# Editing a minibinder against a DUF1642 domain-containing protein

The target was a DUF1642 domain-containing protein, possibly represented here by a single domain, and the binder was an 85-residue helical miniprotein.

Target sequence: MAEKKNNATKSDVAAAQAAQKIPKAEKKPLDKFGKKEVFKASDKVEYTFQFPGTRAAQAILDESKNGYGVIVDSVYYERIMKDVIVEPLGLDLDYWDEHEGYREVMNAADNFLGGLLN

Starting binder: SRRDRRAARAIRRFLRRDSFDRWRFGERTLNLVEQMNAEEFVDFLRGLRDQGNRDQLAQVAEALAEDPDDNAEAVELIREVLREQ

Modelled complex:
């Protein structure tokens, strides 16, 4: 039960962003912007994740929080499906009434996004 | 009640040590809930339920249920709050 992931607040996400080293000395972006990963779900469907950049990723996190500062999973996963999962396109929560793997794909996409914000 | 106090302590402890990736509080919120009495904490759970965290509360209850010896009252409290609607 050790700490596995950030219990994200604004300060936790800001700390993760600050851990990335700036400045840009040679005009080279880090490899992560636009990076793709293919995840094969247990039903054999392949989902392609793409990192939307730090600004967009932070906006996803910030815009998914309620008045308690807690991420609302349905809002967060809709944004994951809209802005992070690039194949197949057009996913929404209703897609999973007809396809297995909702939790495993959402977990994989969350790990992908959070891993690249570290 | 005594049950509610014990359940609240167990839930607060879980939230602070959180192995549950999407249950993300700020340090300020975690500190505030530590000062709540049991009735205030139950109202806080109702607030989370009403502000879109219903499924996440259910997942917290499922996670707590994996270690039942110390968490049965916490699981029951969360499930009671969820059943009120």
């Amino acid at each position: 039960m050790a700490e596995k992931k950030n219990n994200a607040t604004k300060s936790d996400v800001a700390a993760a962003q600050a851990a990335q080293k700036i400045p840009k000395a040679e005009k080279k972006p880090l490899d992560k912007f636009g990076k793709k990963e293919v995840f094969k779900a247990s039903d054999k469907v392949e989902y392609t994740f793409q990192f939307p950049g730090t600004r967009a990723a932070q906006a996803i996190l910030d815009e998914s929080k309620n008045g308690y500062g807690v991420i609302v999973d349905s809002v967060y996963y809709e944004r994951i499906m809209k802005d992070v999962i690039v194949e197949p396109l057009g996913l929404d929560l209703d897609y999973w009434d007809e396809h297995e793997g909702y939790r495993e794909v959402m977990n994989a996409a969350d790990n992908f996004l959070g891993g690249l914000l570290n | 009640s005594r049950r509610d106090r014990r359940a609240a302590r167990a839930i607060r402890r879980f939230l602070r040590r959180d192995s549950f990736d999407r249950w993300r509080f700020g340090e300020r919120t975690l500190n505030l809930v530590e000062q709540m009495n049991a009735e205030e904490f139950v109202d806080f759970l109702r607030g989370l339920r009403d502000q879109g965290n219903r499924d996440q509360l259910a997942q917290v209850a499922e996670a707590l249920a994996e270690d039942p010896d110390d968490n049965a009252e916490a699981v029951e409290l969360i499930r009671e709050v969820l059943r009120e609607q």

The target's site combined a loop, comprising Asn66 and the stretch from Tyr68 to Val72, with neighbouring helical residues including Leu61, Asp73, Tyr76, Tyr77, Arg103 and Asp110. All structures and binding effects here were computed rather than measured, so they may be mistaken. Each step was applied to the working design, the best one found up to that point.

## Step 1. D21F, W23R and Q51N

Relative to the starting design, D21F, W23R and Q51N gave a far better predicted binder, which became the working design. In the binder's second helix, Trp23 had made no steady contact, whereas Arg23 formed a salt bridge with target Asp110 and a hydrogen bond to target Tyr76. Binder position 21 had no steady contact before or after. In a binder loop, Asn51 kept Gln51's backbone hydrogen bond to target Asn66 and its packing on Tyr68, but no longer packed on Asn66.

The pose also shifted, and binder Arg24 gained a backbone-to-backbone hydrogen bond with target Ile71, a salt bridge with Asp73 and a hydrogen bond to Tyr77. Matching arginines to these acidic residues plausibly helped, although no single edit could be credited.

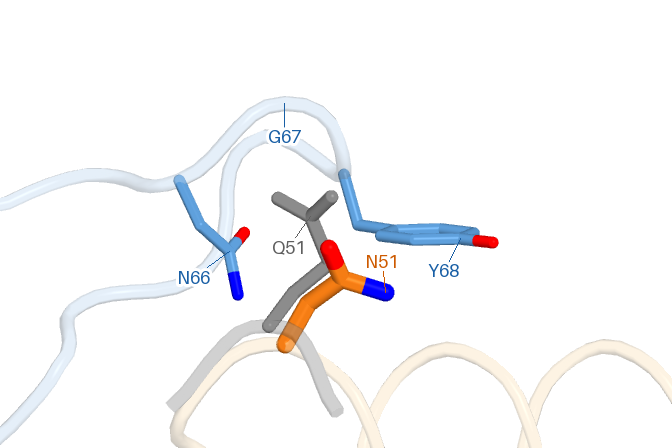
Q51N beside target Asn66, Gly67 and Tyr68, with the old side chain in gray, the new one in orange and target residues in blue. In every panel, a dashed line is a polar contact in that particular model; a bond that most other predictions lack is treated as absent in the text.

## Step 2. N51I

Predicted affinity after N51I turned out far lower, and the edit was dropped. Binder Asn51 had hydrogen-bonded through its backbone to target Asn66 and rested on Tyr68; with isoleucine, the binder could not be placed confidently. Glutamine and asparagine, both polar and unbranched near the backbone, had each fitted here, so a hydrophobic, beta-branched residue may have disturbed the loop's shape.

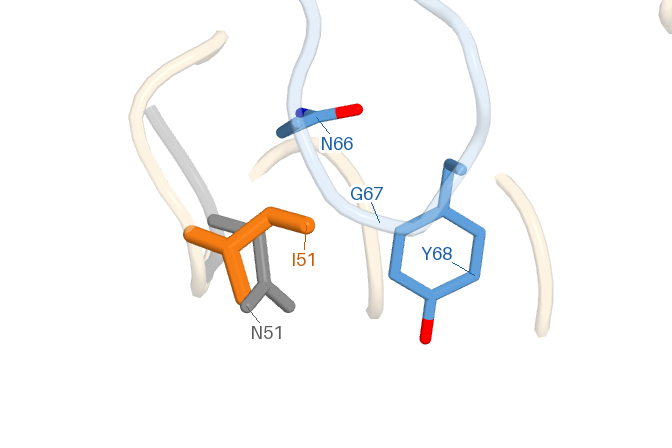
N51I laid onto the earlier pose, near target Asn66, Gly67 and Tyr68.

## Step 3. F20S, N51L and N53F

F20S, N51L and N53F left the binder far weaker in the prediction and were discarded. No reliable pose emerged. Binder Phe20 had only grazed the target, but binder Asn53, in the same loop as Asn51, had hydrogen-bonded to target Asn66 and the Ile71 backbone while packing on Val70. Phenylalanine has no side-chain group for such bonds, and position 51 had again become hydrophobic. Either change could have contributed.

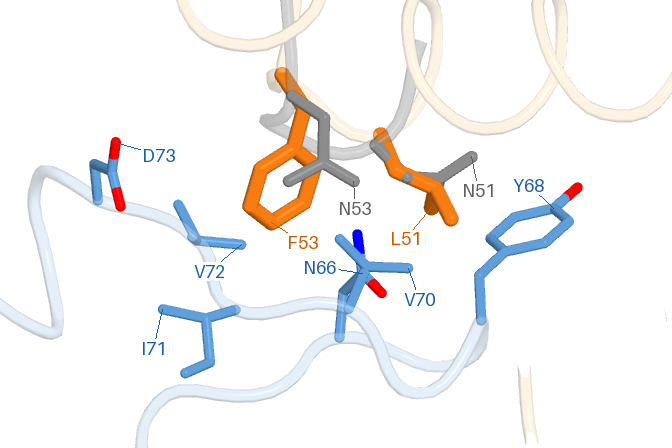
N53F and N51L laid onto the earlier pose, near target Asn66, Tyr68 and Val70 to Asp73.

## Step 4. T29V

Relative to the working design, T29V made a better predicted binder and was carried forward. In the binder's third helix, Thr29 had hydrogen-bonded to the backbone of target Tyr68; Val29 packed on Gly69 instead. Valine is nearly threonine's shape, with a methyl replacing the hydroxyl. Glycine leaves its backbone open to close packing, and a nonpolar contact there was apparently worth more than the hydrogen bond.

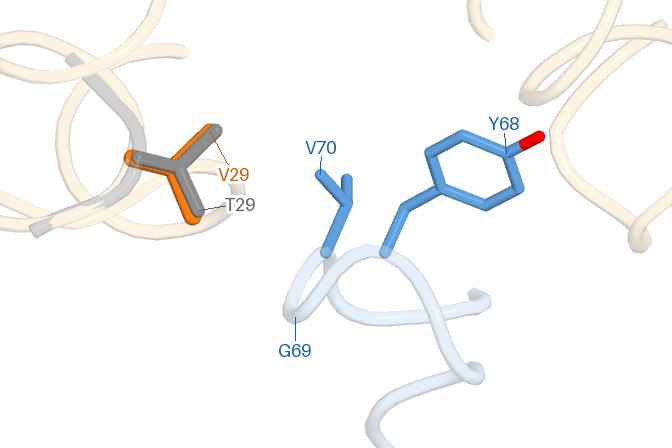
T29V beside target Tyr68, Gly69 and Val70.

## Step 5. R24I, G47R and L48P

Modelled affinity following R24I, G47R and L48P was far lower, so none was kept. The binding arrangement became uncertain. Isoleucine could not reproduce binder Arg24's salt bridges with target Asp73 and Asp110. In the binder's fourth helix, Leu48 had packed on target Tyr68 and Val70, and Gly47 had brushed Tyr68. Proline tends to break helices and arginine needs much more room than glycine, so every edit was a possible cause.

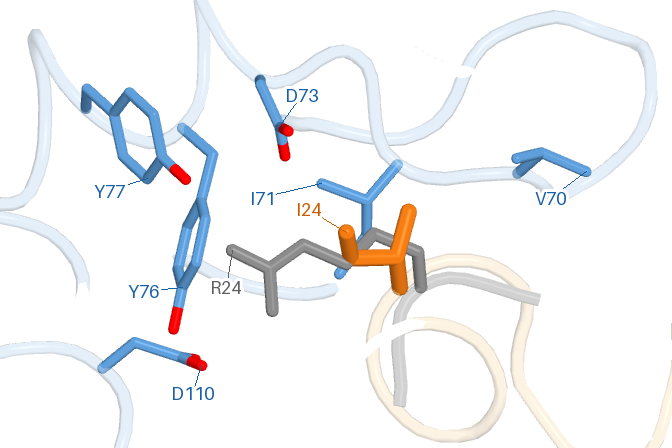
R24I laid onto the earlier pose, among target Val70, Ile71, Asp73, Tyr76, Tyr77 and Asp110.

## Step 6. F44W, G47Y and L48F

F44W, G47Y and L48F left a binder expected to be far weaker, and the working design stood. Binder Phe44, Gly47 and Leu48 had lined one helical face against target Tyr68. With all of them enlarged, no convincing complex was found. Aromatic rings often pack well on tyrosine, but this much added bulk probably crowded it.

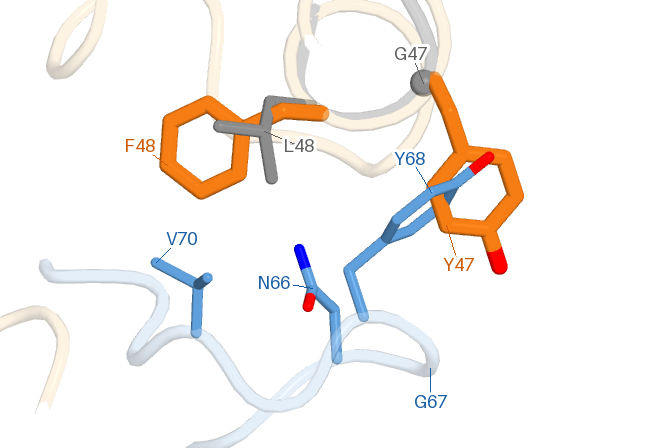
G47Y and L48F laid onto the earlier pose, near target Asn66, Gly67, Tyr68 and Val70.

## Step 7. F20V, F44W and G52A

F20V, F44W and G52A made a far poorer predicted binder and were set aside. Again the pose was unreliable. Binder Phe20 and Gly52 had made only slight contact, while Phe44 had packed on target Tyr68. Tryptophan may have been too large there, though it was never tested alone. Alternatively, the binder's loop may have needed Gly52, since glycine permits backbone angles that other residues resist.

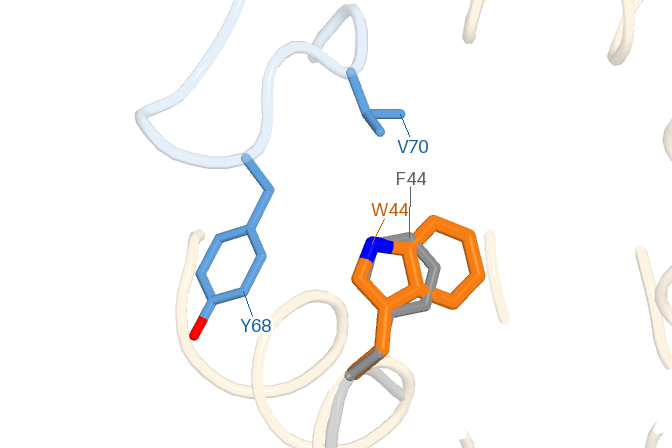
F44W laid onto the earlier pose, beside target Tyr68 and Val70.

## Step 8. R24N, V29S and G52I

Computed affinity after R24N, V29S and G52I fell sharply, and the edits were rejected. The binder had no dependable placement. Asparagine lacks the charge and reach with which binder Arg24 had engaged target Asp73 and Asp110. Serine put a polar group where binder Val29 had covered target Gly69, and isoleucine added bulk to the binder's loop near target Val72. Their separate effects were unresolved.

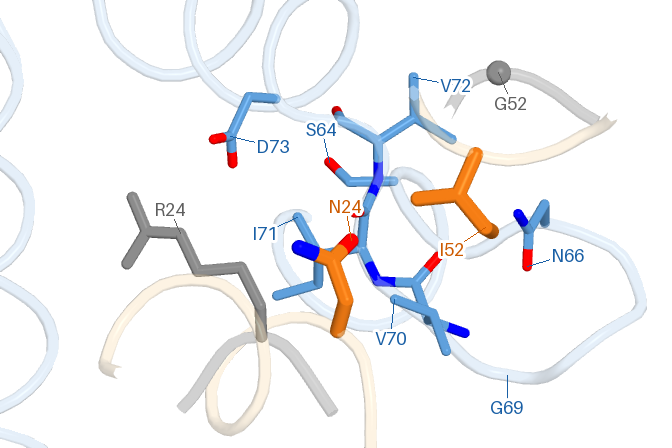
R24N and G52I laid onto the earlier pose, near target Ser64, Asn66 and Gly69 to Asp73.

## Step 9. R24T, F25N and L48E

R24T, F25N and L48E left the binder far weaker by prediction and were not retained. No trustworthy pose was obtained. Besides losing Arg24's charge, the binder had exchanged Phe25 and Leu48, both of which packed on target Val70, for polar residues. Burying an amide or carboxylate against valine is generally costly, which may have compounded the damage.

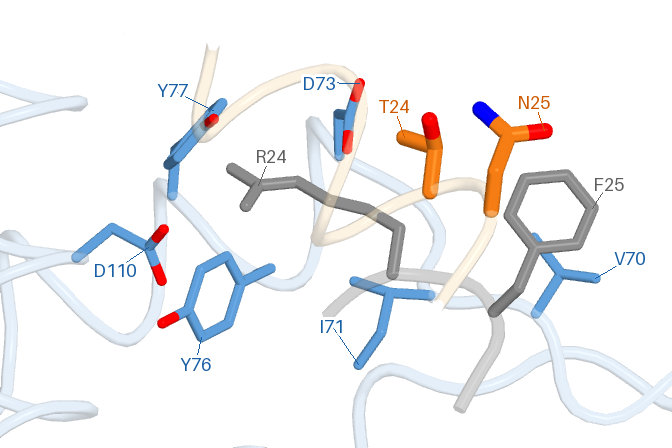
R24T and F25N with target Val70, Ile71, Asp73, Tyr76, Tyr77 and Asp110.

## Step 10. E73D

E73D made an essentially equivalent predicted binder, so the working design was unchanged. The binder's own position 73, in its sixth helix, had no steady target contact as either glutamate or aspartate. Shortening it preserved the charge and presumably mattered little to the interface.

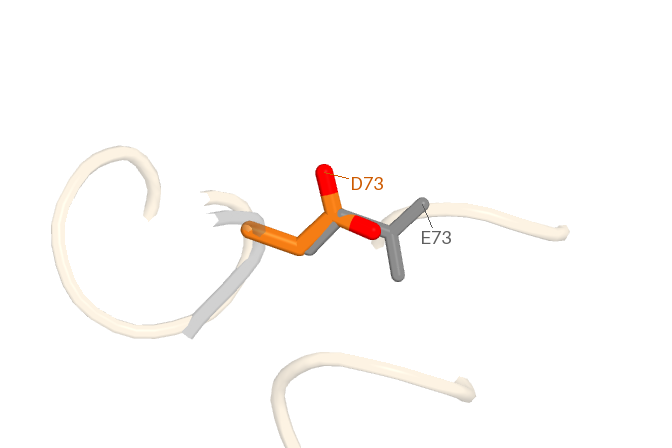
E73D on the binder, with no target residue close enough to draw.

## Step 11. V29T and G47A

Predicted affinity following V29T and G47A was far lower, and both were dropped. Binder Thr29 traded packing on target Gly69 for its former hydrogen bond to the Tyr68 backbone. Binder Ala47 packed on Tyr68, which glycine had only skimmed, and binder Gln56 lost its hydrogen bond to the backbone of target Asp73. Undoing step 4 probably explained part of the decline; its size suggested that even an added methyl at position 47 was unwelcome.

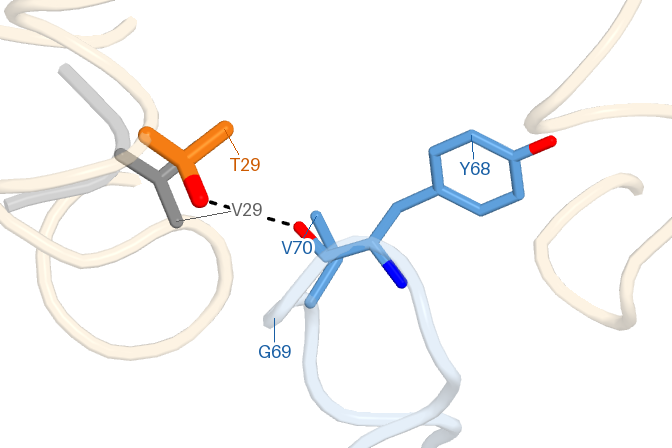
V29T beside target Tyr68, Gly69 and Val70.

## Step 12. E39D

E39D left the binder about equally good in the model and was not adopted. Position 39, in the binder's fourth helix, made no steady contact before or after, consistent with a conservative change outside the interface having little effect.

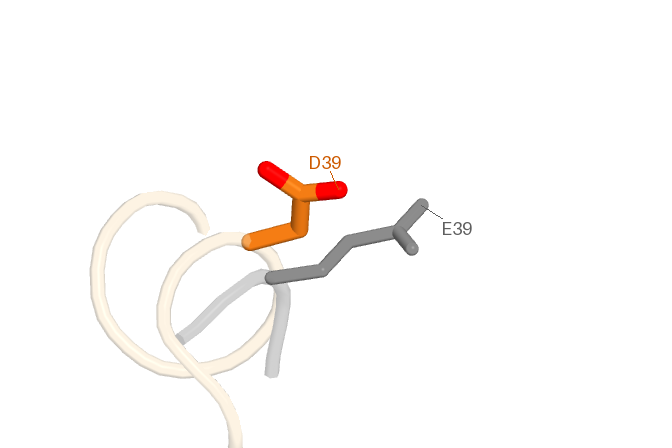
E39D on the binder, with no target residue within drawing range.

## Step 13. L32R and Q56L

L32R and Q56L made a better predicted binder and entered the working design. Binder Leu32 had lacked steady contact, and Arg32 just reached target Tyr68. In the binder's fifth helix, Gln56 had hydrogen-bonded to the backbones of target Ile71 and Asp73 and packed on Val72 and Asp73; Leu56 merely brushed Val70 and Ile71.

Those direct contacts did not explain the gain. Elsewhere, however, binder Arg23 began packing on target Leu61 and Gly114, so the pair may have let the second helix settle more favorably.

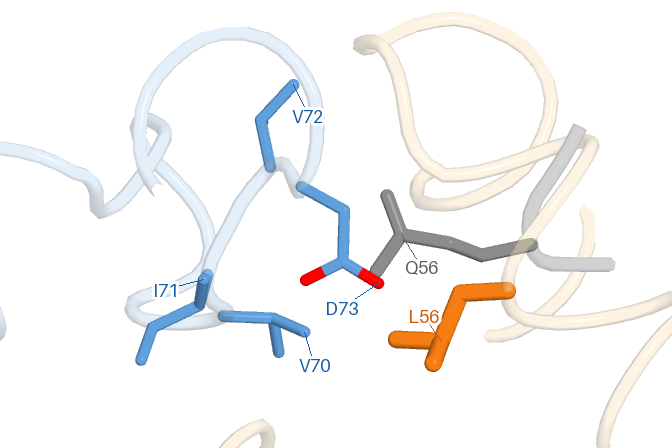
Q56L beside target Val70, Ile71, Val72 and Asp73.

## Step 14. R24G

Expected affinity after R24G was far lower, and arginine stayed. With glycine, the binder could not be positioned with confidence. Unlike the earlier replacements, this edit isolated binder Arg24. It removed the side chain that had paired with target Asp73 and Asp110, hydrogen-bonded to Tyr77 and packed on Ile71. Glycine may also have loosened the helix, but the losses with isoleucine, asparagine and threonine were likewise consistent with a need for a long, positive side chain.

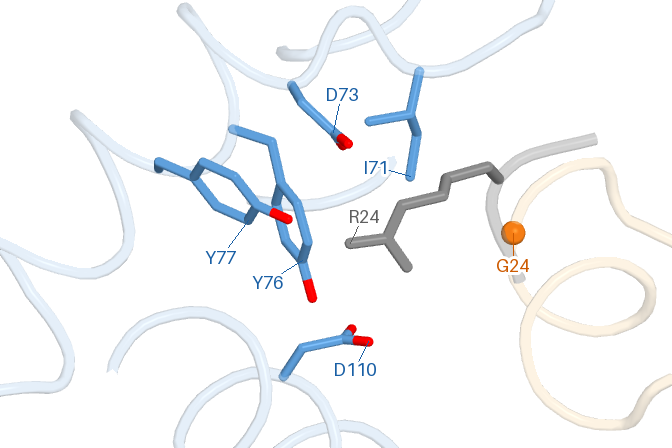
R24G laid onto the earlier pose, among target Ile71, Asp73, Tyr76, Tyr77 and Asp110.

## Step 15. R23Y, F44I and Q59W

R23Y, F44I and Q59W left a far weaker predicted binder and were discarded. Binder Tyr23 packed on target Leu61 and Ile71 but lacked Arg23's salt bridge with Asp110 and contact with Gly114. Binder Ile44 still packed on target Tyr68, and Trp59 packed on target Arg103, which Gln59 had scarcely touched. The lost salt bridge was a plausible cause, though not an isolated one.

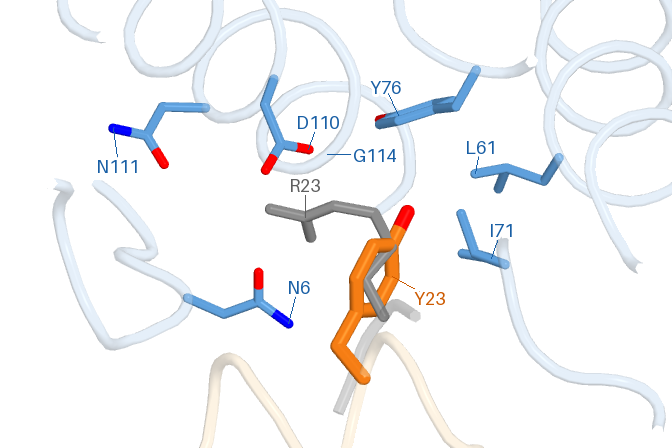
R23Y among target residues including Leu61, Ile71, Tyr76, Asp110 and Gly114.

## Step 16. L56V and Q59N

L56V and Q59N made a poorer predicted binder and were not kept. Binder Val56 lightly touched target Ile71 and Asp73 in place of Val70 and Ile71, while binder Asn59 gained a hydrogen bond to target Arg103. The contacts offered no clear explanation. Both new residues favor helices less than those they replaced, which may have weakened the binder's fifth helix.

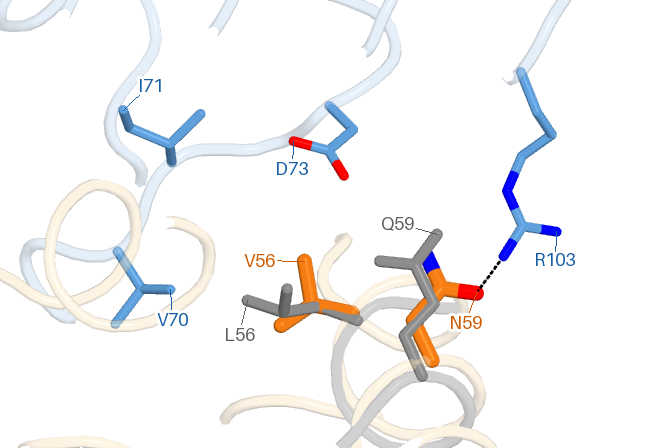
Q59N and L56V near target Val70, Ile71, Asp73 and Arg103.

## What this target wants from a binder

The best design came from step 13 and carried D21F, W23R, T29V, L32R, Q51N and Q56L. It was predicted to bind far better than the start, with a confidently modelled interface.

Final binder: SRRDRRAARAIRRFLRRDSFFRRRFGERVLNRVEQMNAEEFVDFLRGLRDNGNRDLLAQVAEALAEDPDDNAEAVELIREVLREQ

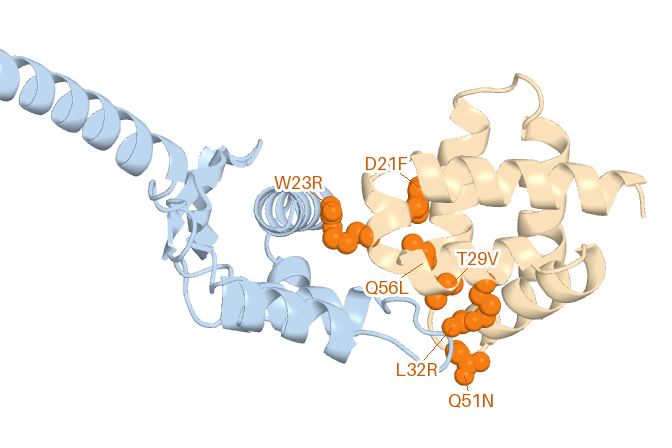
The final complex, with the target in pale blue, the binder in pale orange and side chains differing from the start as orange spheres.

The predictions favored long, positive side chains at binder positions 23 and 24, facing target Asp110 and, for Arg24, Asp73. Along the target's Tyr68 to Val70 stretch, they favored nonpolar packing from binder Phe25, Val29, Phe44 and Leu48. Binder Asn51 and Asn53 supplied a polar loop that hydrogen-bonded to target Asn66 and the Ile71 backbone. The support was most direct for Arg24, Val29 and Asn51, each tested by a single edit; Arg32 and Leu56 were favored only as a pair.

The predictions argued against replacing Arg24 or making the loop asparagines hydrophobic. More tentatively, they disfavored enlarging binder Gly47 or Gly52, crowding target Tyr68 and placing polar groups against target Val70.